Side-chain edits in a minibinder against a YgjP-like metallopeptidase domain

The binder covers the exposed edge of a target β-strand and the neighbouring helical surface, where aromatic side chains lie among charged ones. The target is a bacterial YgjP-like metallopeptidase domain-containing protein, and the binder has 64 residues. All structures and binding effects described here are predicted by computation, and none is an experimental measurement.

Target sequence: MLVVHTKILQDRTKQEQEVAYTIRKSKRTKSVSLTVHADGTVVVTLPFRAMDSIAAAFVREKEEWLLRRMNYFRKFENTALVSLTRKDYLKNKERARALAHERIEHFNFLYKYSYNSVSIRDQKTCWGSCSSKKNLSFNYKIVFISEALRDYVIVHELCHLQELNHSKNFWALVARTIPNYKECKKELGRIL

Starting binder sequence: MEDLFSEDYEMISFAYLERIGEDRYAKVYQARAVPKDKAERFRAYVEAHPDTEITDEEADEVLR

Predicted structure:
Amino acid sequence: MLVVHTKILQDRTKQEQEVAYTIRKSKRTKSVSLTVHADGTVVVTLPFRAMDSIAAAFVREKEEWLLRRMNYFRKFENTALVSLTRKDYLKNKERARALAHERIEHFNFLYKYSYNSVSIRDQKTCWGSCSSKKNLSFNYKIVFISEALRDYVIVHELCHLQELNHSKNFWALVARTIPNYKECKKELGRIL
Amino acid sequence: MEDLFSEDYEMISFAYLERIGEDRYAKVYQARAVPKDKAERFRAYVEAHPDTEITDEEADEVLR
């Protein structure tokens, strides 16, 4: 089993980060893959006859994605999110729905926007969304973040009922109830 | 370096559930280089199944 050590410069912090990955060759695949496990293990799988140098090229091509996934698991090492699974999504889906409805009602007492539906998703890259048909969605993981961050997500999607674009007017609406939205936005980007 | 990403290939990424014990699973993230037509099929599959995590076996079948 070949283990490779490399250093990747992280654009957001300007810090070099050491990454170790294992190269595995498989007769089962015709494609190259890069896999990040919850325990921080990183594996590059190559077709059986592929050159080992392909692994380094693939890691370089996906280095931003790789660091984001590794840092995601590191951030949740000491939190409830470390081993979240499909069962956790199913277990928490209705709790998240109830929480979303409760907080929407709370803030919508002020905003008074109409909406069509609220749904709960397990999205990998976003905390919520609002469609042009006024369908709101929220990541079930809102039950695992702080009340302040959760409420920012709720208000963000509520304000999209009035302003679909992230315009100056949109942020003015958000600021009516979440004046520190810039800090919330920054913190949430670090979690997902 | 060799062109791993010819015009006919696309990079996709997804999460799947890996079995780590009896009735216990952990999320795994994977990036894979696949032909563009298979990438489109994969995106359509994921869009059709928005409430569930794809399994490794499902991903392999869709990308076959």

In the starting design, the binder's second strand pairs with the target strand through backbone hydrogen bonds from binder Tyr29, Ala31 and Ala33 to target Val36, Leu34 and Val32, respectively. Binder side chains also rest against target Phe58, Lys62, Trp65 and their helical neighbours. Edits always refer to binder positions. Each candidate is made from, and compared with, the best design so far, called the reference.

(1) The first candidate carries D23N, at a loop aspartate that only grazes target Lys87. Predicted binding is essentially unchanged, and the starting design remains the reference. Asn23 holds no steady contact with the target, which suggests that the negative charge contributes little in this pose.

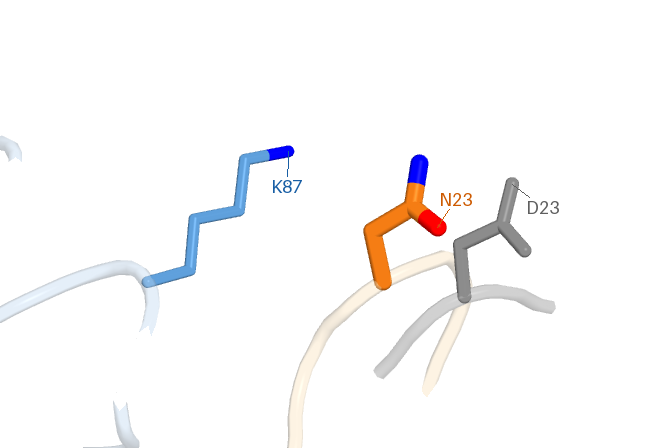
Binder edit D23N near target Lys87, with the old side chain in gray, the new one in orange and target residues in blue. These views use one predicted model apiece and draw its polar contacts as dashes; the text goes by what most predictions agree on, which may be fewer bonds.

(2) R32K changes a second-strand arginine that lies against target Ser31 and Ser33. The edit is expected to make little difference and is not kept. Lys32 retains the contact with Ser33 but not with Ser31. Both side chains are long, flexible and positively charged, and the guanidinium group of arginine appears to offer no special advantage here.

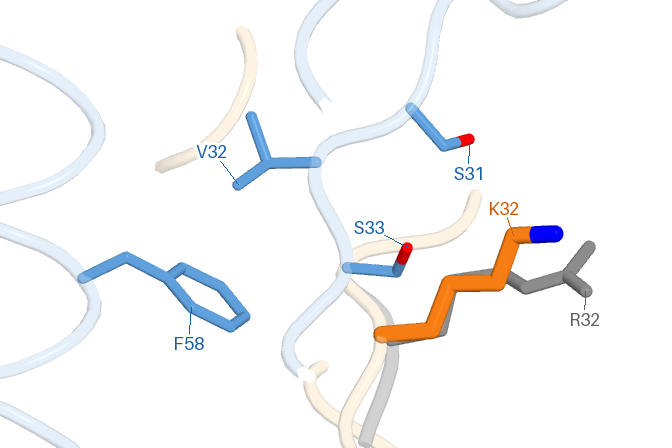
R32K beside target Ser31, Val32, Ser33 and Phe58.

(3) V28I adds a methylene group to a second-strand valine in light contact with target Thr35, Val36 and His37. This candidate is a poorer predicted binder and is set aside. Ile28 packs more fully against Thr35 and His37, so lost contact does not explain the result. The larger side chain may crowd the place where the two strands meet.

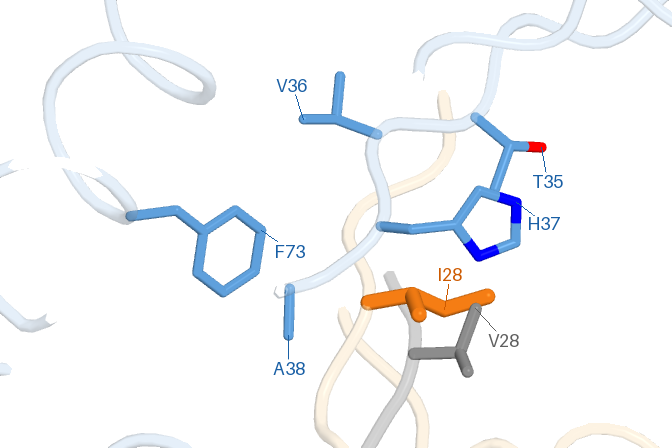
V28I with target Thr35, Val36, His37, Ala38 and Phe73.

(4) In L17Y, tyrosine replaces a first-strand leucine that rests on target Thr85 and Arg86. Predicted affinity stays about level, and the reference stands. Tyr17 gives up those contacts and merely brushes target Leu84 and Lys141. The leucine's packing there is therefore probably a minor part of the interface.

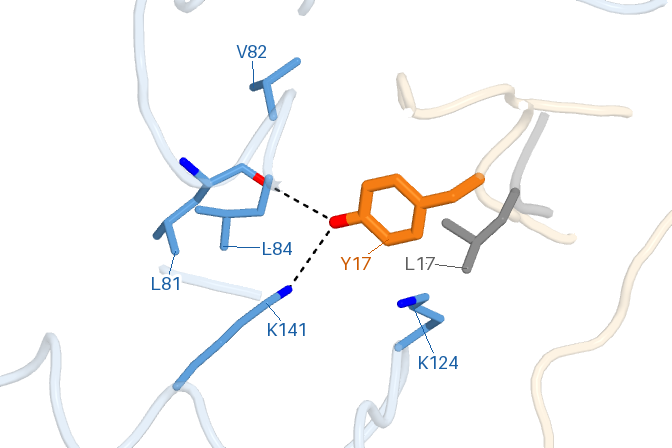
L17Y among target Leu81, Val82, Leu84, Lys124 and Lys141.

(5) S13W+Y25V alters both binder strands. Ser13 sits against target Trp65, and Tyr25 against target Thr85. The pair is expected to reduce affinity, and neither edit is retained. The model cannot place this candidate on the target with confidence, so its contacts are unknown. A bulky indole might collide with Trp65, or removing the tyrosine ring might cost support, but the two effects cannot be separated.

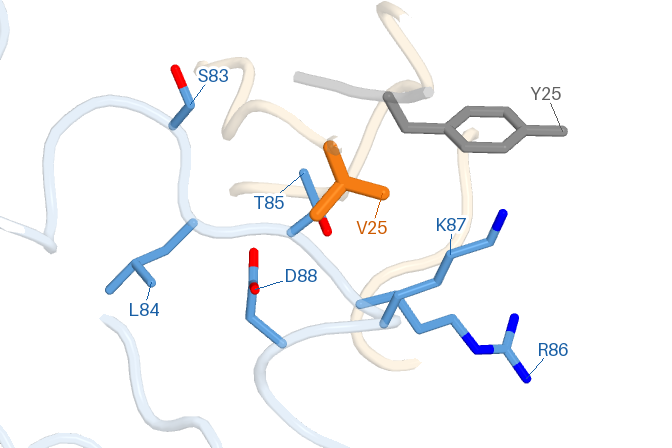
Y25V, laid onto the earlier design's pose, near target Leu84, Thr85, Arg86 and Lys87.

(6) A31Y enlarges an alanine that hydrogen-bonds through its backbone to target Leu34 and points its methyl group toward target Lys62 and Trp65. The edit is expected to hurt binding and is dropped. Tyr31 keeps those contacts, reaches target Phe58 and forms a hydrogen bond to Lys62. The pose shifts, adding contacts elsewhere that include a salt bridge from binder Asp56 to target Arg24. These gains do not account for the outcome. One possibility is that the long, rigid ring fits awkwardly between the paired strands and the helix.

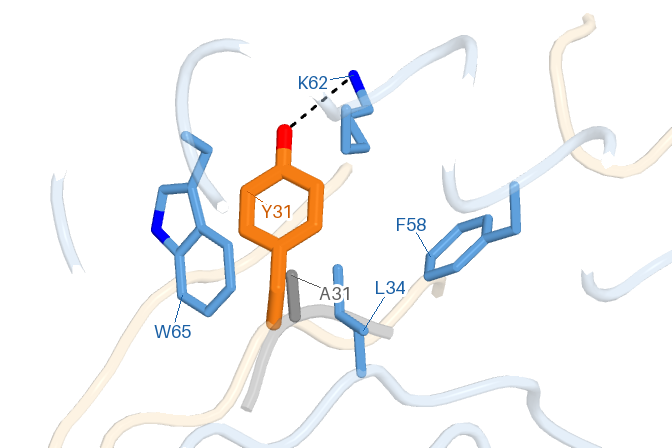
A31Y with target Leu34, Phe58, Lys62 and Trp65.

(7) D51N removes the charge from a loop aspartate at the fringe of target Arg121. The candidate is neither a better nor a poorer predicted binder, so the reference is unchanged. The pose moves, and Asn51 has no lasting target contact. The original charge pairing is probably too loose to matter.

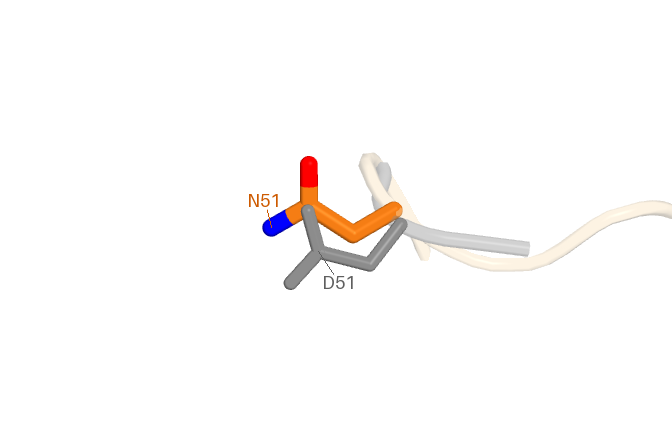
The site of D51N, with no target residue close enough to be drawn.

(8) V28I+E53I combines the edit at Val28, which lightly touches target Thr35, Val36 and His37, with one at loop residue Glu53, which skims target Lys124. The result is a poorer predicted binder, and both edits are discarded. No reliable pose emerges. V28I is already unfavourable alone and may be responsible here too, while the effect of E53I remains unresolved.

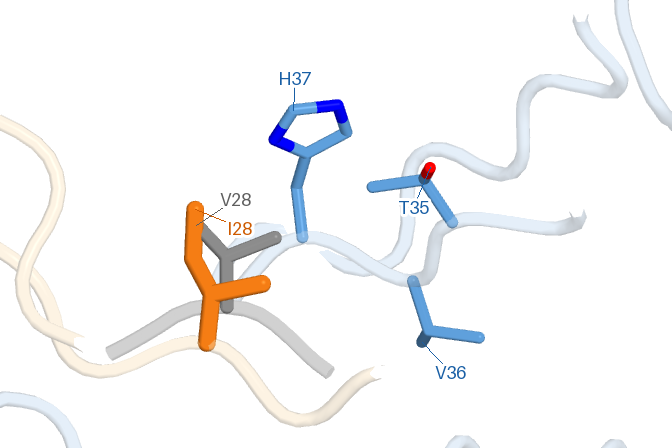
V28I, laid onto the earlier design's pose, beside target Thr35, Val36 and His37.

(9) Y29F+R32W changes two residues of the pairing strand. Tyr29 makes a backbone hydrogen bond with target Val36 and nestles among target Trp65, Arg69, Tyr72 and Phe73, while Arg32 lies over target Ser31 and Ser33. Together the edits are expected to enhance affinity, and this candidate becomes the reference. Phe29 and Trp32 keep the same partners as their predecessors. In a shifted pose, binder Tyr9 gains a hydrogen bond to target Glu61 and contact with Lys62, binder Asp56 forms a salt bridge with target Arg24, and binder Gln30 leaves target Ser33. Phenylalanine may suit the largely aromatic site without needing a partner for a hydroxyl, and tryptophan may cover the serines more broadly. Neither edit can be credited alone.

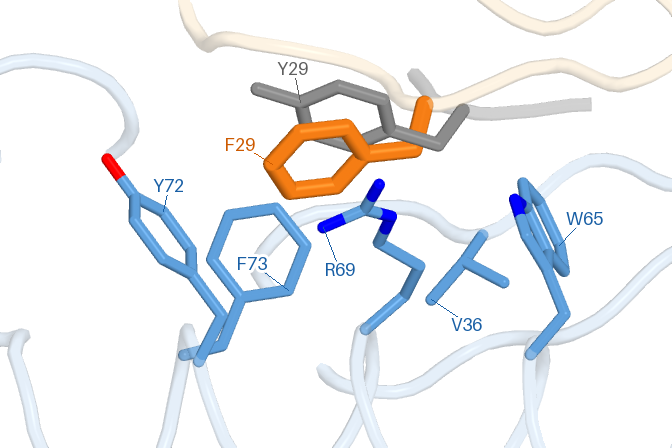
Y29F among target Val36, Trp65, Arg69, Tyr72 and Phe73.

(10) M11F puts a ring in place of a first-strand methionine that contacts target Phe58 and Lys62. It is expected to help binding and is carried forward into a new reference. Phe11 keeps both partners and extends to target Glu61. The pose adjusts, with binder Gln30 settling on target Thr35, binder Leu4 leaving target Val32, and binder Tyr9 losing its contacts with Glu61 and Lys62. The ring plausibly fits well against Phe58 and the aliphatic stems of the two charged residues.

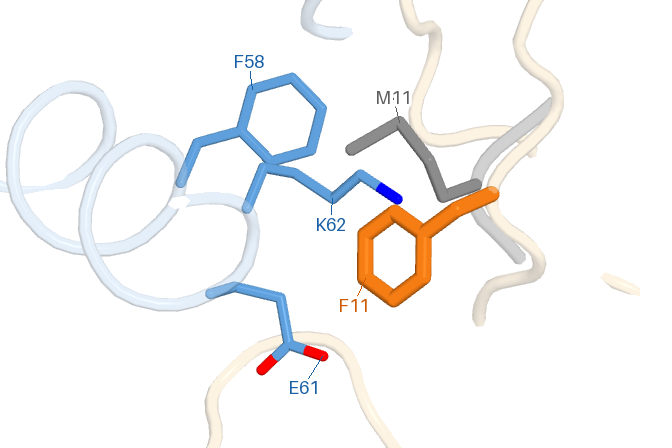
M11F against target Phe58, Glu61 and Lys62.

(11) V34H changes a second-strand valine that has no steady contact with the target. This candidate is a far poorer predicted binder, and Val34 stays. His34 touches and hydrogen-bonds to target Ser31, and in the altered pose binder Leu4 and Gln30 also gain contacts. Binder Asp56, however, loses its salt bridge to target Arg24, its hydrogen bond to Ser26 and its contact with Arg28. The new interactions seem to come at the price of this more valuable polar cluster. Replacing a strand-favouring valine could also disturb the binder's own structure.

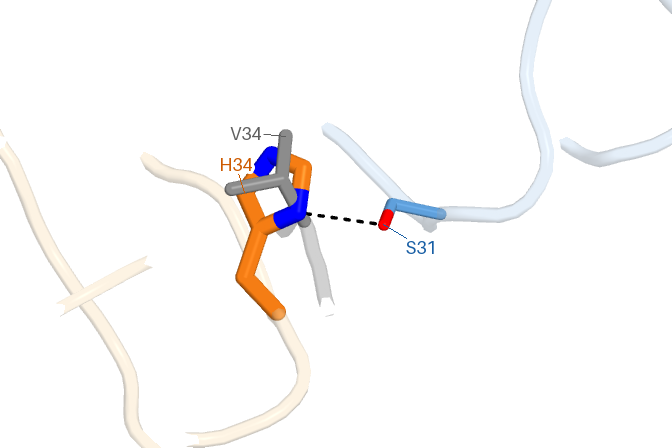
V34H next to target Ser31.

(12) A31I returns to the alanine paired with target Leu34, whose side chain in the current reference touches only target Trp65. The candidate is a better predicted binder and takes over as the reference. Ile31 preserves the backbone hydrogen bond and packs against target Leu34, Phe58, Lys62 and Trp65. A compact, branched hydrocarbon that favours strand geometry probably fills space that alanine leaves empty. The contrast with tyrosine suggests that shape matters as well as size, although the two are tested in different backgrounds.

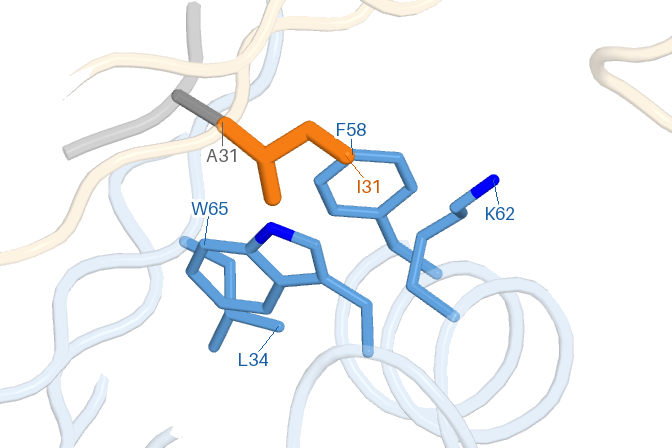
A31I surrounded by target Leu34, Phe58, Lys62 and Trp65.

(13) F29Q substitutes a polar amide for the ring that sits among target Trp65, Arg69, Tyr72 and Phe73. The edit is expected to reduce affinity and is not adopted. Gln29 maintains the backbone bond to target Val36 and adds a hydrogen bond to Arg69, but it no longer reaches Tyr72. That bond apparently fails to compensate for the lost aromatic packing.

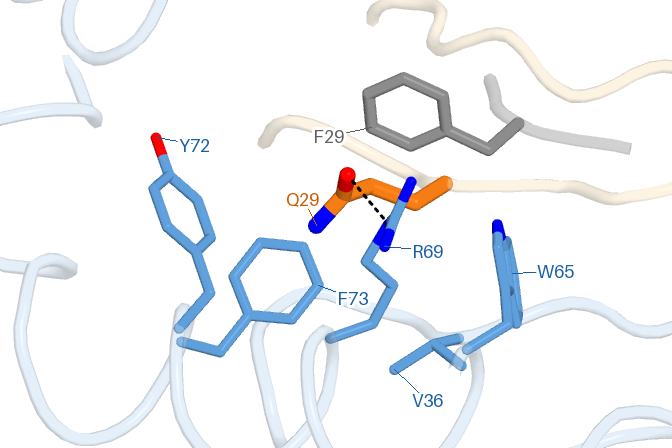
F29Q with target Val36, Trp65, Arg69, Tyr72 and Phe73.

(14) W32Y places a smaller aromatic residue where tryptophan covers target Ser31 and Ser33. A poorer predicted binder results, so Trp32 is retained. Tyr32 touches the same serines, but the pose shifts. Binder Ala33 loses its backbone hydrogen bond to target Ser31, while binder Asp60 picks up contact with target Thr29. The broader indole may hold this end of the strand pair in a more favourable position.

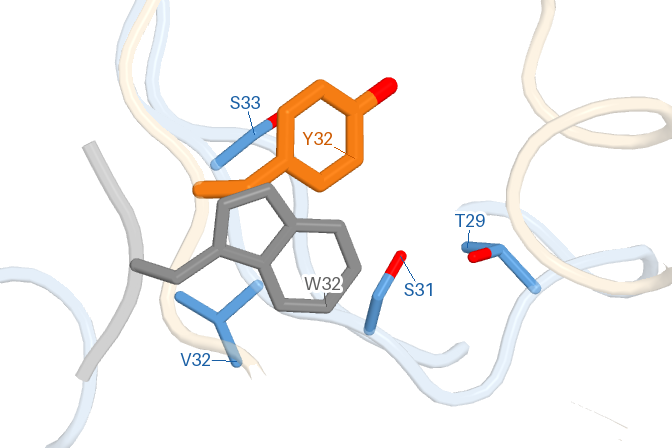
W32Y near target Thr29, Ser31, Val32 and Ser33.

(15) E47K reverses the charge of a glutamate in the binder's first helix that is in marginal contact with target Asn165. No appreciable change in affinity is predicted, and the reference stands. The pose moves, and Lys47 finds no steady partner on the target, consistent with a peripheral position that tolerates either charge.

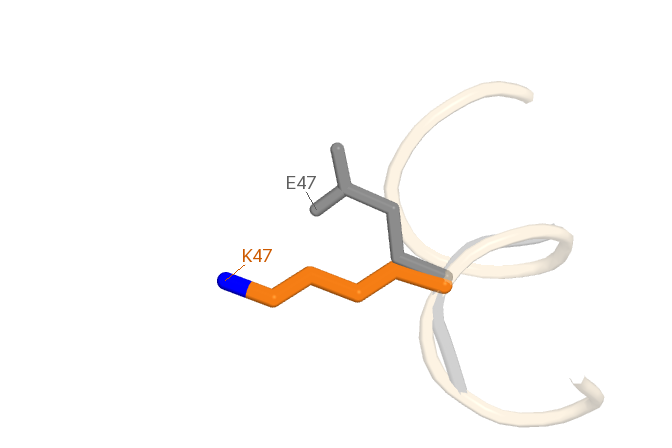
The site of E47K, with no target residue near enough to be drawn.

(16) F11D exchanges the ring lying on target Phe58, Glu61 and Lys62 for a short acidic side chain. Predicted binding is about the same, and Phe11 stays in the reference. Asp11 contacts only Lys62, with which it forms a salt bridge. As the pose shifts, binder Ile31 loses contact with target Phe58, and binder Leu4 gains contact with target Pro47 and Ile54. The charge pair and the new packing may offset the missing ring, so this position does not appear to require a hydrophobic residue.

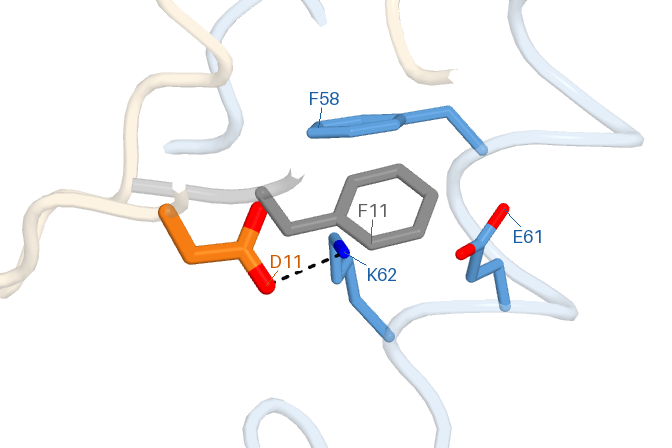
F11D beside target Phe58, Glu61 and Lys62.

(17) I20V shortens a first-strand isoleucine that just reaches target Lys124. The edit is expected to be neutral and is not carried forward. Val20 has no persistent target contact in the shifted pose, suggesting that the original contact adds little.

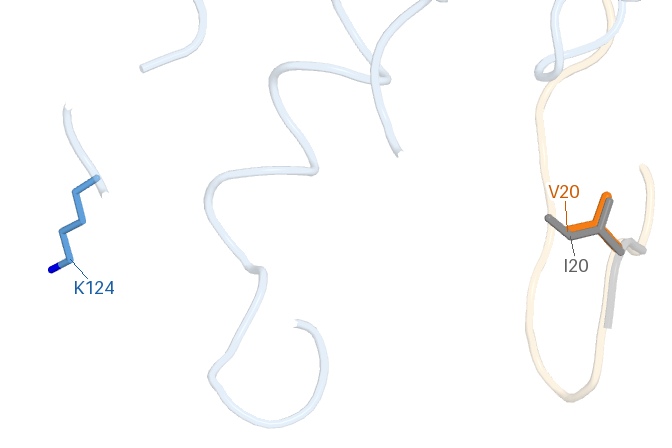
I20V near target Lys124.

The best design overall is candidate 12, which carries M11F+Y29F+A31I+R32W. It is a far better predicted binder than the starting design, and its interface is modelled with confidence.

Final binder sequence: MEDLFSEDYEFISFAYLERIGEDRYAKVFQIWAVPKDKAERFRAYVEAHPDTEITDEEADEVLR

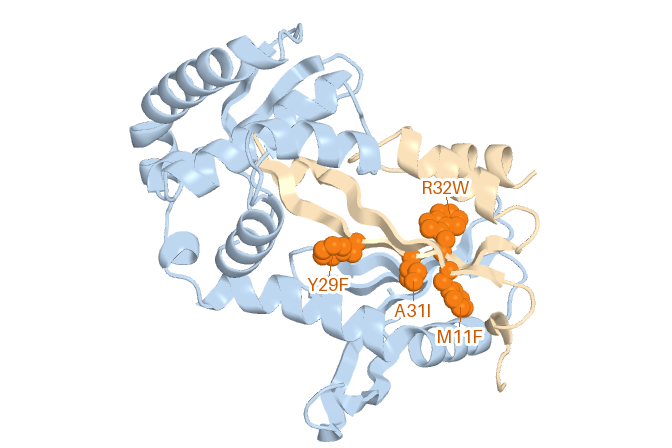
The whole final complex, with the target in pale blue, the binder in pale orange and the side chains that differ from the start as orange spheres.

The predictions favour a binder that pairs its backbone at positions 29, 31 and 33 with target Val36, Leu34 and Val32, and fills the space between that strand and the helical surface. Binder position 29 is well served by an aromatic ring among target Trp65, Arg69, Tyr72 and Phe73. Position 31 favours a branched hydrophobe, isoleucine, against target Leu34, Phe58, Lys62 and Trp65. Position 32 favours tryptophan over tyrosine across target Ser31 and Ser33. At position 11, phenylalanine on target Phe58 is preferred to methionine, though aspartate paired with target Lys62 does about as well as the ring.

Around this core, binder Phe5 covers target Val32, Ile54 and Phe58, and binder Asp56 engages target Arg24, Ser26 and Arg28, a cluster that appears worth preserving. The final model also has salt bridges from binder Glu22, Asp23 and Arg24 to target Arg86, Lys93 and Asp122, respectively, but their value in this pose is untested. The edits tried at binder positions 17, 20, 23, 47 and 51 have little predicted effect.

The predictions disfavour isoleucine at binder position 28, glutamine at 29, tyrosine at 31, the S13W+Y25V combination and, most strongly, histidine at 34. Several of these add a hydrogen bond or closer packing, so a new contact is best judged by how the side chain fits and what it displaces elsewhere.